Q: The site on this target, D-alanyl carrier protein from Bacillus mycoides, is a mostly helical surface where greasy side chains lie beside several glutamates. How does a nanobody cover the one while accommodating the other?

The target sequence: MAEFKEQVLDILEEVCENDIVKENLDVQLFEEGILDSFAVVSLLVEFQERLEIEVSISDFDRDEWATPNMVIKKLEEIR

The starting nanobody, numbered straight along the chain rather than by an antibody scheme: QVQLVESGGGPVEAGGSLRLSCAASGRTLENYLVAWFRQAPGKEREFLSVLRPARGPPSIADSVKGRFTMSRDPAKITVYLQMNGLKPEDTAVYYCAARRYVYRGGEERLGGLVDWGQGTQVTVSS

The predicted pose of the binder on its target:
Amino acid sequence: MAEFKEQVLDILEEVCENDIVKENLDVQLFEEGILDSFAVVSLLVEFQERLEIEVSISDFDRDEWATPNMVIKKLEEIR
Amino acid sequence: QVQLVESGGGPVEAGGSLRLSCAASGRTLENYLVAWFRQAPGKEREFLSVLRPARGPPSIADSVKGRFTMSRDPAKITVYLQMNGLKPEDTAVYYCAARRYVYRGGEERLGGLVDWGQGTQVTVSS
């Protein structure tokens, strides 16, 4: 199986332009200033285009999607 | 880097319509991810819609779905936000923002910084 986790981390790294998302899967994406409002939009577009997973912006809760591990878990629950 | 210019804002009565435009000065937005946001005084910036002009279709935020639509001209030089059924709570400064896609190592990636326009005021009277 293509590793879904690796695909999600690649998207995160590319959108954030920051390798820490692959080095620390518990880094606080919003608190550390890694994600901002445009970056969130970019992620959702990339999730749809590359993973075929649709996530509306209203479902993207900063507390529930706060770390790379949490993003992976949420996407696994939806797919 | 690209300089974005929004236009088409202004005063409008409740129930009315406006069409906002976002253009890069003399260049196409074809290789960009383009989004509209708005910000009312004392509130956080709110996402409205996003489009990749080289592809389609746009994604629209649930809060304005059915009233707002996003489109592009055929040459992909300009993107638009069509706003119908306007309400006083739509009063805000409206921004377009864009980030370029680049090829790196044979893959297409979002690169560079996000470019923001200076905004256009929309004021909806009751």
């Amino acid at each position: 199986m293509a590793e879904f986790k690796e695909q999600v981390l690649d998207i995160l790294e590319e959108v954030c332009e920051n390798d820490i998302v692959k080095e620390n899967l518990d880094v606080q994406l919003f608190e550390e200033g890694i994600l901002d409002s445009f970056a969130v939009v970019s992620l959702l577009v990339e999730f749809q285009e590359r993973l075929e997973i649709e996530v509306s912006i209203s479902d993207f809760d900063r507390d529930e999607w706060a770390t790379p591990n949490m993003v992976i878990k949420k996407l696994e629950e939806i797919r | 880097q690209v300089q974005l210019v929004e236009s088409g804002g202004g005063p409008v009565e409740a129930g009315g319509s406006l069409r906002l435009s976002c253009a890069a000065s003399g260049r196409t937005l074809e290789n960009y991810l383009v989004a509209w946001f708005r910000q009312a005084p004392g509130k956080e910036r709110e996402f409205l819609s996003v489009l990749r002009p080289a592809r389609g279709p746009p994604s629209i935020a649930d809060s304005v779905k059915g009233r707002f639509t996003m489109s592009r001209d055929p040459a992909k030089i300009t993107v638009y936000l069509q706003m119908n059924g306007l309400k006083p709570e739509d009063t805000a400064v409206y921004y377009c923002a864009a980030r370029r896609y680049v090829y790196r190592g044979g893959e297409e990636r979002l690169g560079g910084l996000v470019d923001w326009g200076q905004g256009t005021q929309v004021t909806v009277s009751s």

A: It begins with a nonpolar face over the target's Phe38, Val41 and Val45, and polar side chains reaching toward the acids. Every structure and binding outcome here is a computed prediction, not a measurement.

Q: The binder's Val50, in CDR2, rests on the target's Val41 and Val45. Does V50F improve predicted binding?

A: No, it is a predicted regression. Phe50 touches the same valines, but CDR3 loses hydrogen bonds to the target's Glu46 and Glu17. The larger ring may nudge the binder out of register.

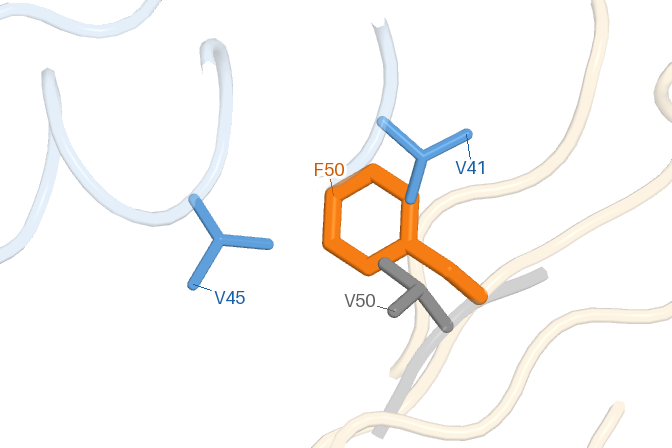
V50F beside the target's Val41 and Val45, with the old side chain gray, the new one orange and target residues blue. Only one of the repeated predictions is pictured each time, with dashes for its possible hydrogen bonds; some don't hold up in repeat predictions, and the text doesn't count them.

Q: Gly111, in CDR3, only grazes the target's Glu17. Might G111Y make a weaker binder?

A: Yes, weaker in the prediction. Tyr111 makes hardly more contact than glycine. The contacts offer no clear explanation, though the loop may need glycine's flexibility.

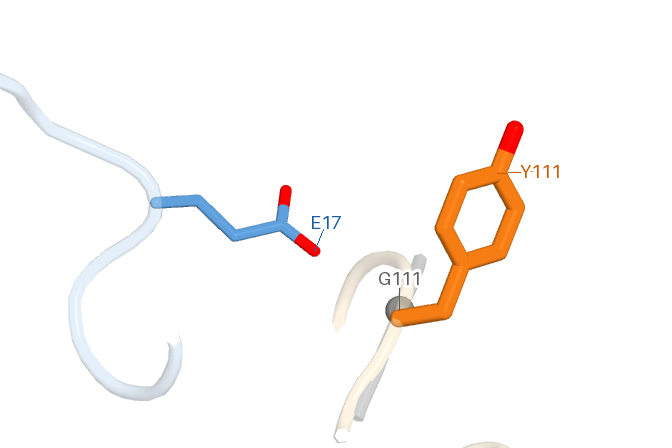
G111Y near the target's Glu17.

Q: In CDR3, Tyr101 hydrogen-bonds to the target's Glu46, and Leu110 lies against its Ser42. Are Y101A and L110K together expected to increase affinity?

A: No, a large decrease is expected. The binder no longer settles into a reliable position, so there are no new contacts to interpret, and this design alone cannot divide the blame.

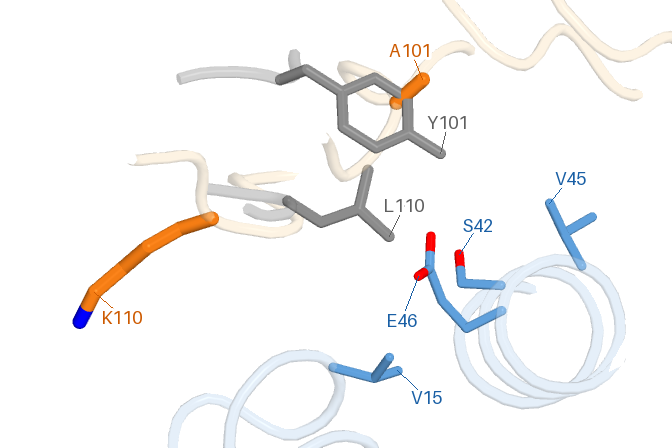
Y101A and L110K with the target's Val15, Ser42, Val45 and Glu46.

Q: With L110K alone, replacing that leucine against the target's Ser42, is modelled binding tightened or loosened?

A: Loosened, and greatly, in the model. Lys110 merely brushes the target's Glu17, and the binder's Arg109 leaves the target's Glu14. This edit is damaging by itself, probably because the spot suits a nonpolar side chain despite the nearby acids.

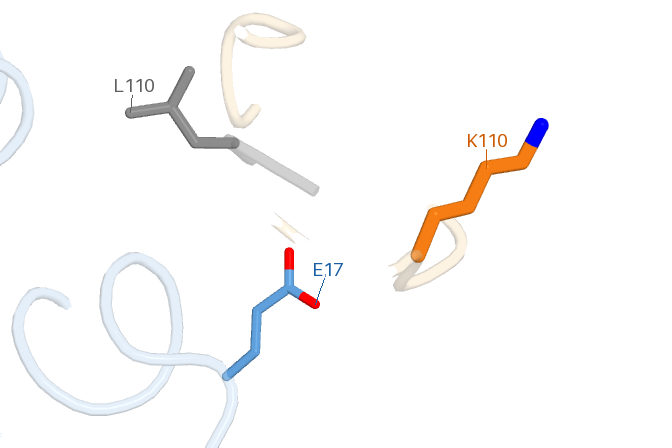
L110K near the target's Glu17, with the old binder laid onto the new pose.

Q: Next door, Arg109 leans on the target's Glu14. Is R109K an improvement?

A: No, predicted binding is neither better nor worse. Lys109 leans on the same glutamate, so either long, positive side chain seems to serve. The starting design remains the parent, the best so far on which edits are made.

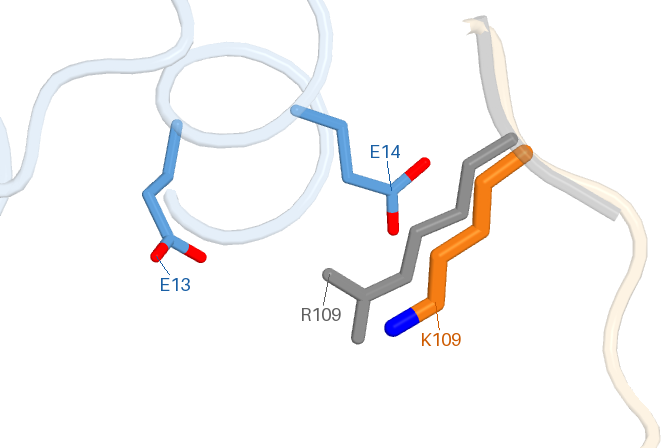
R109K beside the target's Glu13 and Glu14.

Q: Glu108, also in CDR3, has no lasting contact with the target. Does E108Y weaken binding?

A: It is predicted to be stronger, in fact, and becomes the parent. Tyr108 makes no lasting contact either, but the binder's Arg52 now packs against the target's Val45 and Glu49, and its Tyr101 against Glu46. Removing a negative charge near an acidic target may help, though that is an inference.

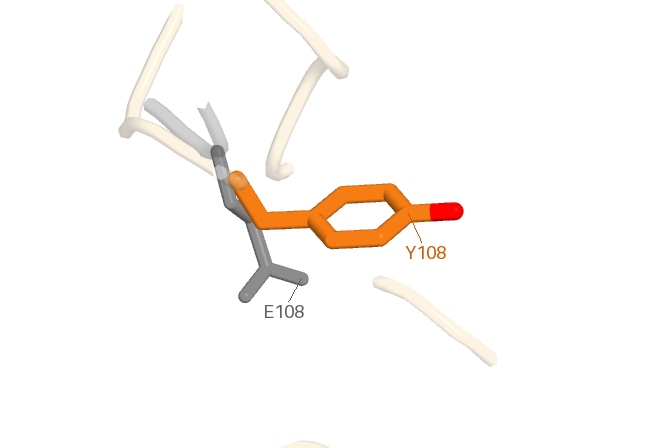
E108Y, with no target residue close enough to draw.

Q: The binder's Tyr101 now both touches and hydrogen-bonds to the target's Glu46. Is Y101K expected to raise affinity?

A: No, a decrease is expected. Lys101 forms salt bridges with the target's Glu46 and Glu49, but the binder's Gly112 loses its backbone hydrogen bond to the target's Glu17. Exposed charge pairs compete with water, and these may not repay the loss of the ring's fit.

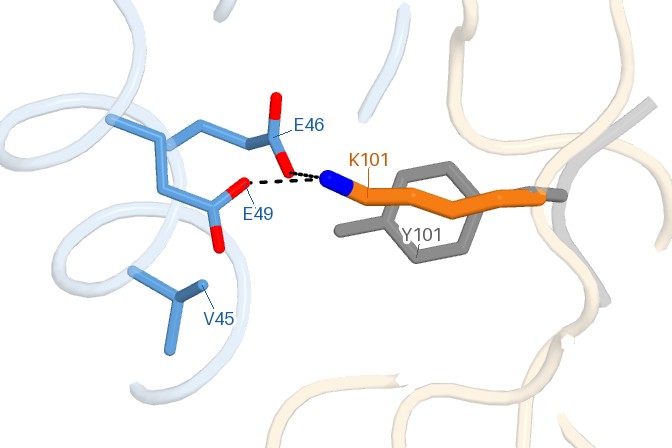
Y101K with the target's Val45, Glu46 and Glu49.

Q: Neither Pro58 in CDR2 nor Glu107 in CDR3 touches the target steadily. With P58R and E107R, is binding tightened or loosened?

A: Tightened, by the look of the prediction, and both carry forward. Arg58 lies on the target's Val45 and pairs with its Glu49, as the binder's Arg55 now does too, while Arg52 gives up some packing. Arg107 pairs with the target's Glu14, although it approaches the like-charged Arg50. Better charge matching is the likely reason, but neither edit can claim sole credit.

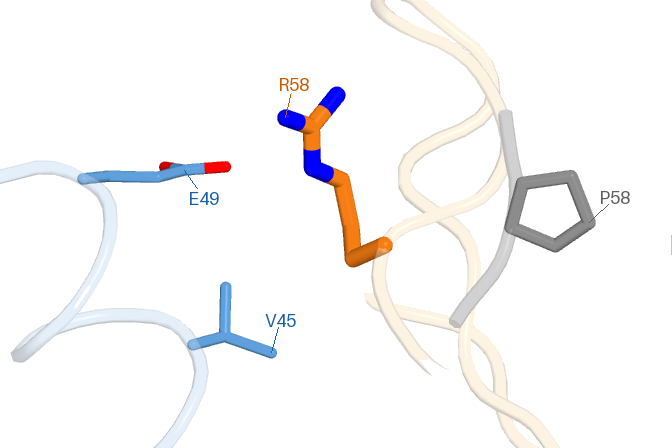
P58R beside the target's Val45 and Glu49.

Q: Val114, in CDR3, sits against the target's Phe38. Does V114F represent an improvement?

A: No, the prediction is a large regression. Phe114 still touches that ring, and the binder's Arg99 gains a hydrogen bond to the target's Ser42. Several binder side chains already surround the target's phenylalanine, so another ring probably crowds the pocket.

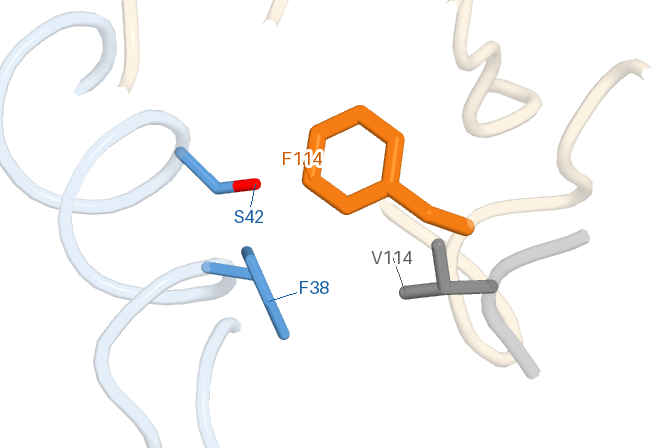
V114F with the target's Phe38 and Ser42.

Q: Back to the binder's Val50, on the target's Val41 and Val45. Would V50P make a weaker binder?

A: Yes, a far weaker one as modelled. Pro50 reaches only Val45, and the binder's Ala35 loses the target's Phe38. Proline removes a backbone hydrogen-bond donor and may distort the strand. With phenylalanine also faring worse, this position seems to need valine's size and shape.

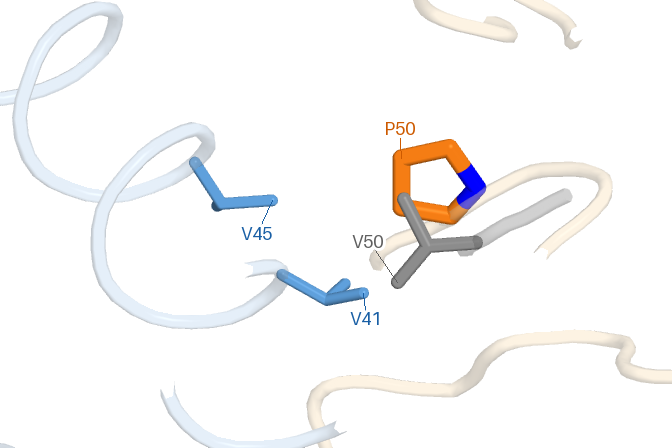
V50P beside the target's Val41 and Val45.

Q: Leu33, in CDR1, spans the target's Phe38, Ser42 and Val45. Is L33M expected to increase affinity?

A: No, affinity is expected to fall. Met33 touches the same residues, so the contacts do not explain it. Perhaps branched leucine fills the space more snugly than flexible methionine.

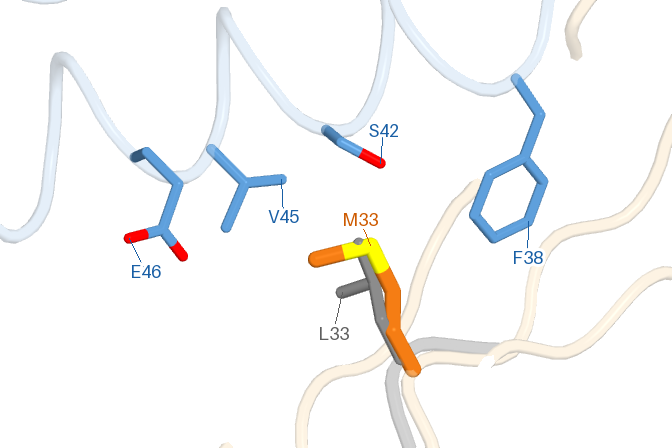
L33M with the target's Phe38, Ser42, Val45 and Glu46.

Q: Arg99, in CDR3, pairs with the target's Glu17, hydrogen-bonds to the backbone of its Val15 and lies against its Phe38. Does R99K tighten or loosen binding?

A: The prediction loosens it sharply. Lys99 keeps the salt bridge and the ring contact but loses the backbone bond, and the binder's Arg58 loses its pairing with the target's Glu49. Charge alone seems insufficient: arginine's broad guanidinium group can reach several partners at once.

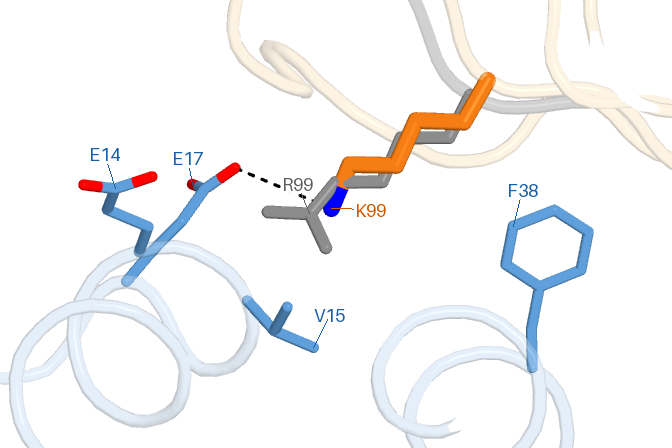
R99K with the target's Glu14, Val15, Glu17 and Phe38.

Q: Ala35, in CDR1, also touches the target's Phe38. Does A35I improve binding?

A: No, the model shows a regression. Ile35 additionally reaches the target's Val41, but the salt bridge from the binder's Arg58 to the target's Glu49 disappears. Extra bulk in the center may shift contacts at the edge.

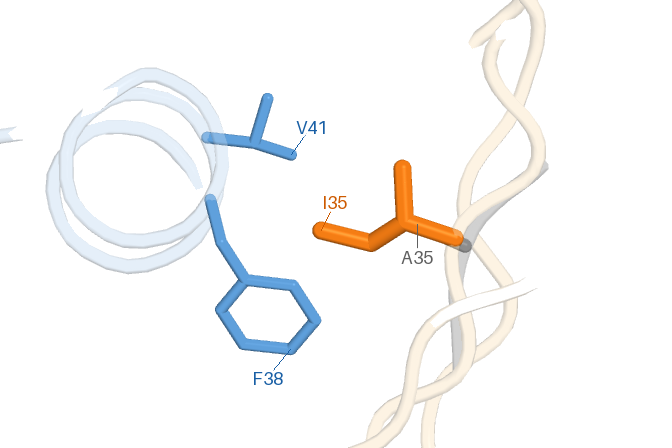
A35I beside the target's Phe38 and Val41.

Q: That Arg58 in CDR2 both covers the target's Val45 and pairs with its Glu49. Does R58L make the binder weaker?

A: Yes, it is predicted to be weaker. Leu58 keeps Val45 and touches the target's Gln48, but cannot form the salt bridge. This suggests that arginine's charged tip contributes, beyond the packing of its stem.

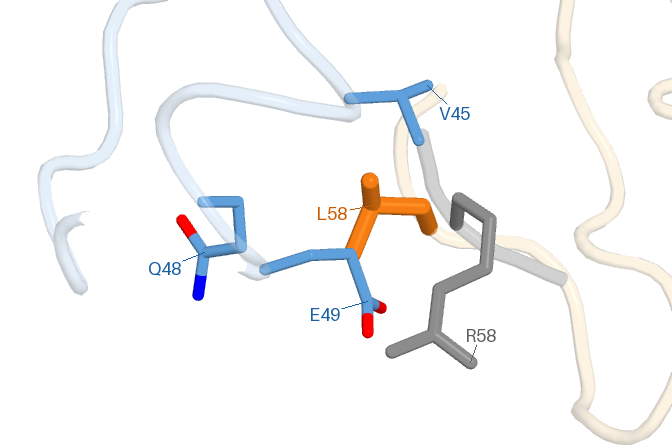
R58L with the target's Val45, Gln48 and Glu49.

Q: Again the binder's Leu33, across the target's Phe38, Ser42 and Val45. Should L33N be expected to raise affinity?

A: No, a steep drop is expected, and the complex has no trustworthy arrangement. A short polar amide probably suits this greasy spot poorly. Methionine's milder loss suggests that nonpolar character matters most and shape refines it.

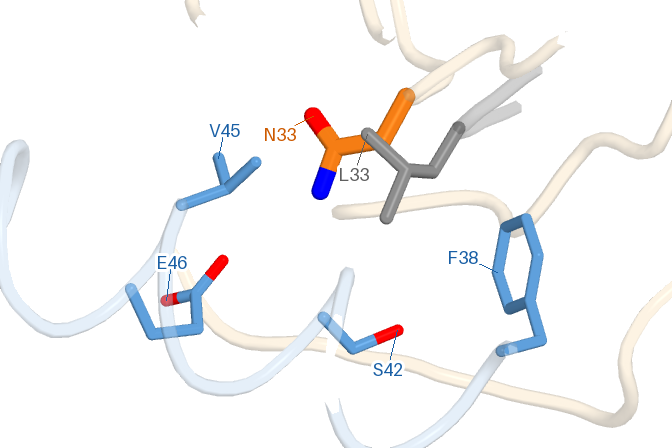
L33N with the target's Phe38, Ser42, Val45 and Glu46.

Q: In the current parent, Tyr101 hydrogen-bonds to the target's Glu46 and Leu110 packs against that same glutamate. With Y101F and L110E, is binding tightened or loosened?

A: Much loosened, as computed. Phe101, lacking the hydroxyl, scarcely reaches Glu46, while Glu110 touches the target's Val15 and hydrogen-bonds to its Ser42. The effects cannot be separated, but alongside L110K the result suggests that the binder's position 110 dislikes either charge.

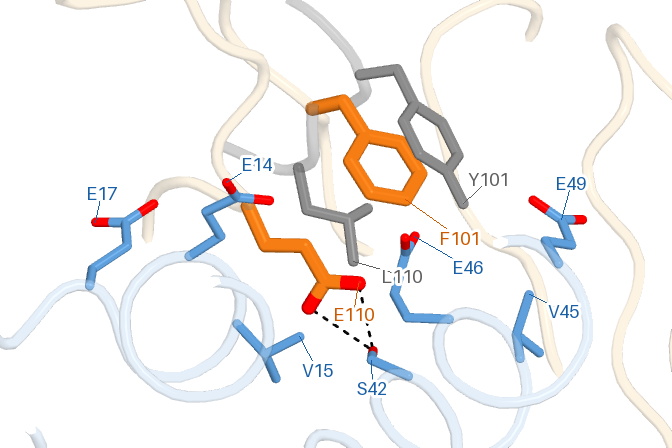
Y101F and L110E with the target's Glu14, Val15, Glu17, Ser42, Val45, Glu46 and Glu49.

Q: Pro53, in CDR2, makes no persistent contact with the target. Is P53V an improvement?

A: Yes, a predicted improvement, and it becomes the parent. Val53 stays off the target too, so contacts give no explanation. Releasing proline's constraint might let the loop present its arginines more comfortably.

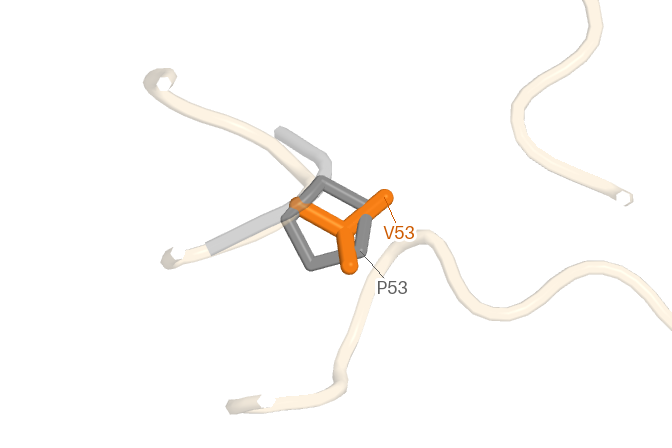
P53V, with no target residue close enough to draw.

Q: The binder's Arg107 pairs with the target's Glu14 while sitting near its Arg50. Does R107Y weaken binding?

A: Not weaker, just about equivalent in the prediction, so the parent stands. Tyr107 hydrogen-bonds to Glu14 and packs against both target residues. Losing a salt bridge may be offset by that packing and by relief from repulsion.

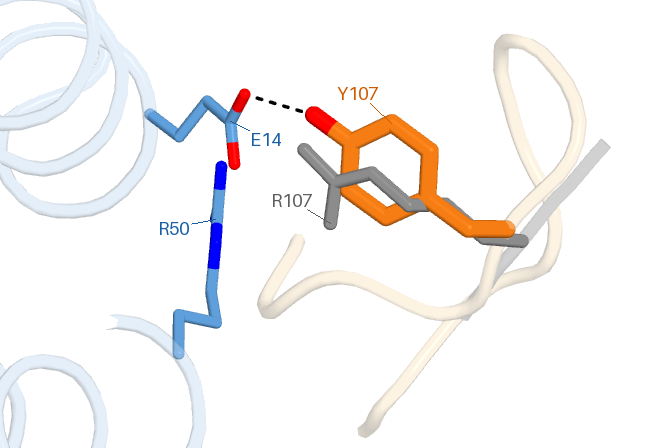
R107Y beside the target's Glu14 and Arg50.

Q: Which design is best overall?

A: The one carrying E108Y, P58R, E107R and P53V. It has a confidently modelled interface and is predicted to bind far better than the start.

Its sequence: QVQLVESGGGPVEAGGSLRLSCAASGRTLENYLVAWFRQAPGKEREFLSVLRVARGPRSIADSVKGRFTMSRDPAKITVYLQMNGLKPEDTAVYYCAARRYVYRGGRYRLGGLVDWGQGTQVTVSS

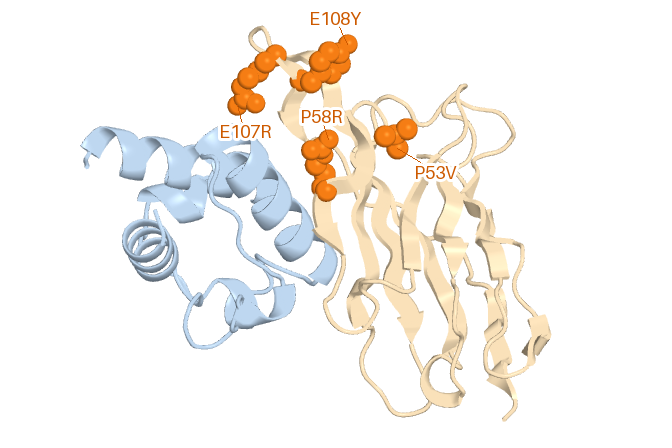
The final complex, with the target pale blue, the binder pale orange and side chains that differ from the start as orange spheres.

Q: What does this target want from a binder?

A: The predictions favor a close-fitting nonpolar center. The binder's Leu33, Ala35, Phe37, Ala97 and Val114 surround the target's Phe38, while its Phe47 and Val50 cover the target's Val41. Leucine suits positions 33 and 110, and modest side chains suit 35, 50 and 114.

Around that center, they favor well-placed partners for the target's glutamates: the binder's Arg99 for Glu17 and the Val15 backbone, Tyr101 for Glu46, and Arg58, alongside Arg52 and Arg55, for Glu49. Near the target's Glu14 there is more freedom, with arginine or tyrosine serving at binder position 107 and arginine or lysine at 109. All the retained edits replace prolines or glutamates that had no steady target contact.

The predictions argue against added bulk in the center, proline at binder position 50, a polar residue at 33, charge at 110 and tyrosine in place of Gly111. Nor do they reward positive charge everywhere: lysine falls short at binder positions 99 and 101 even when it forms a salt bridge.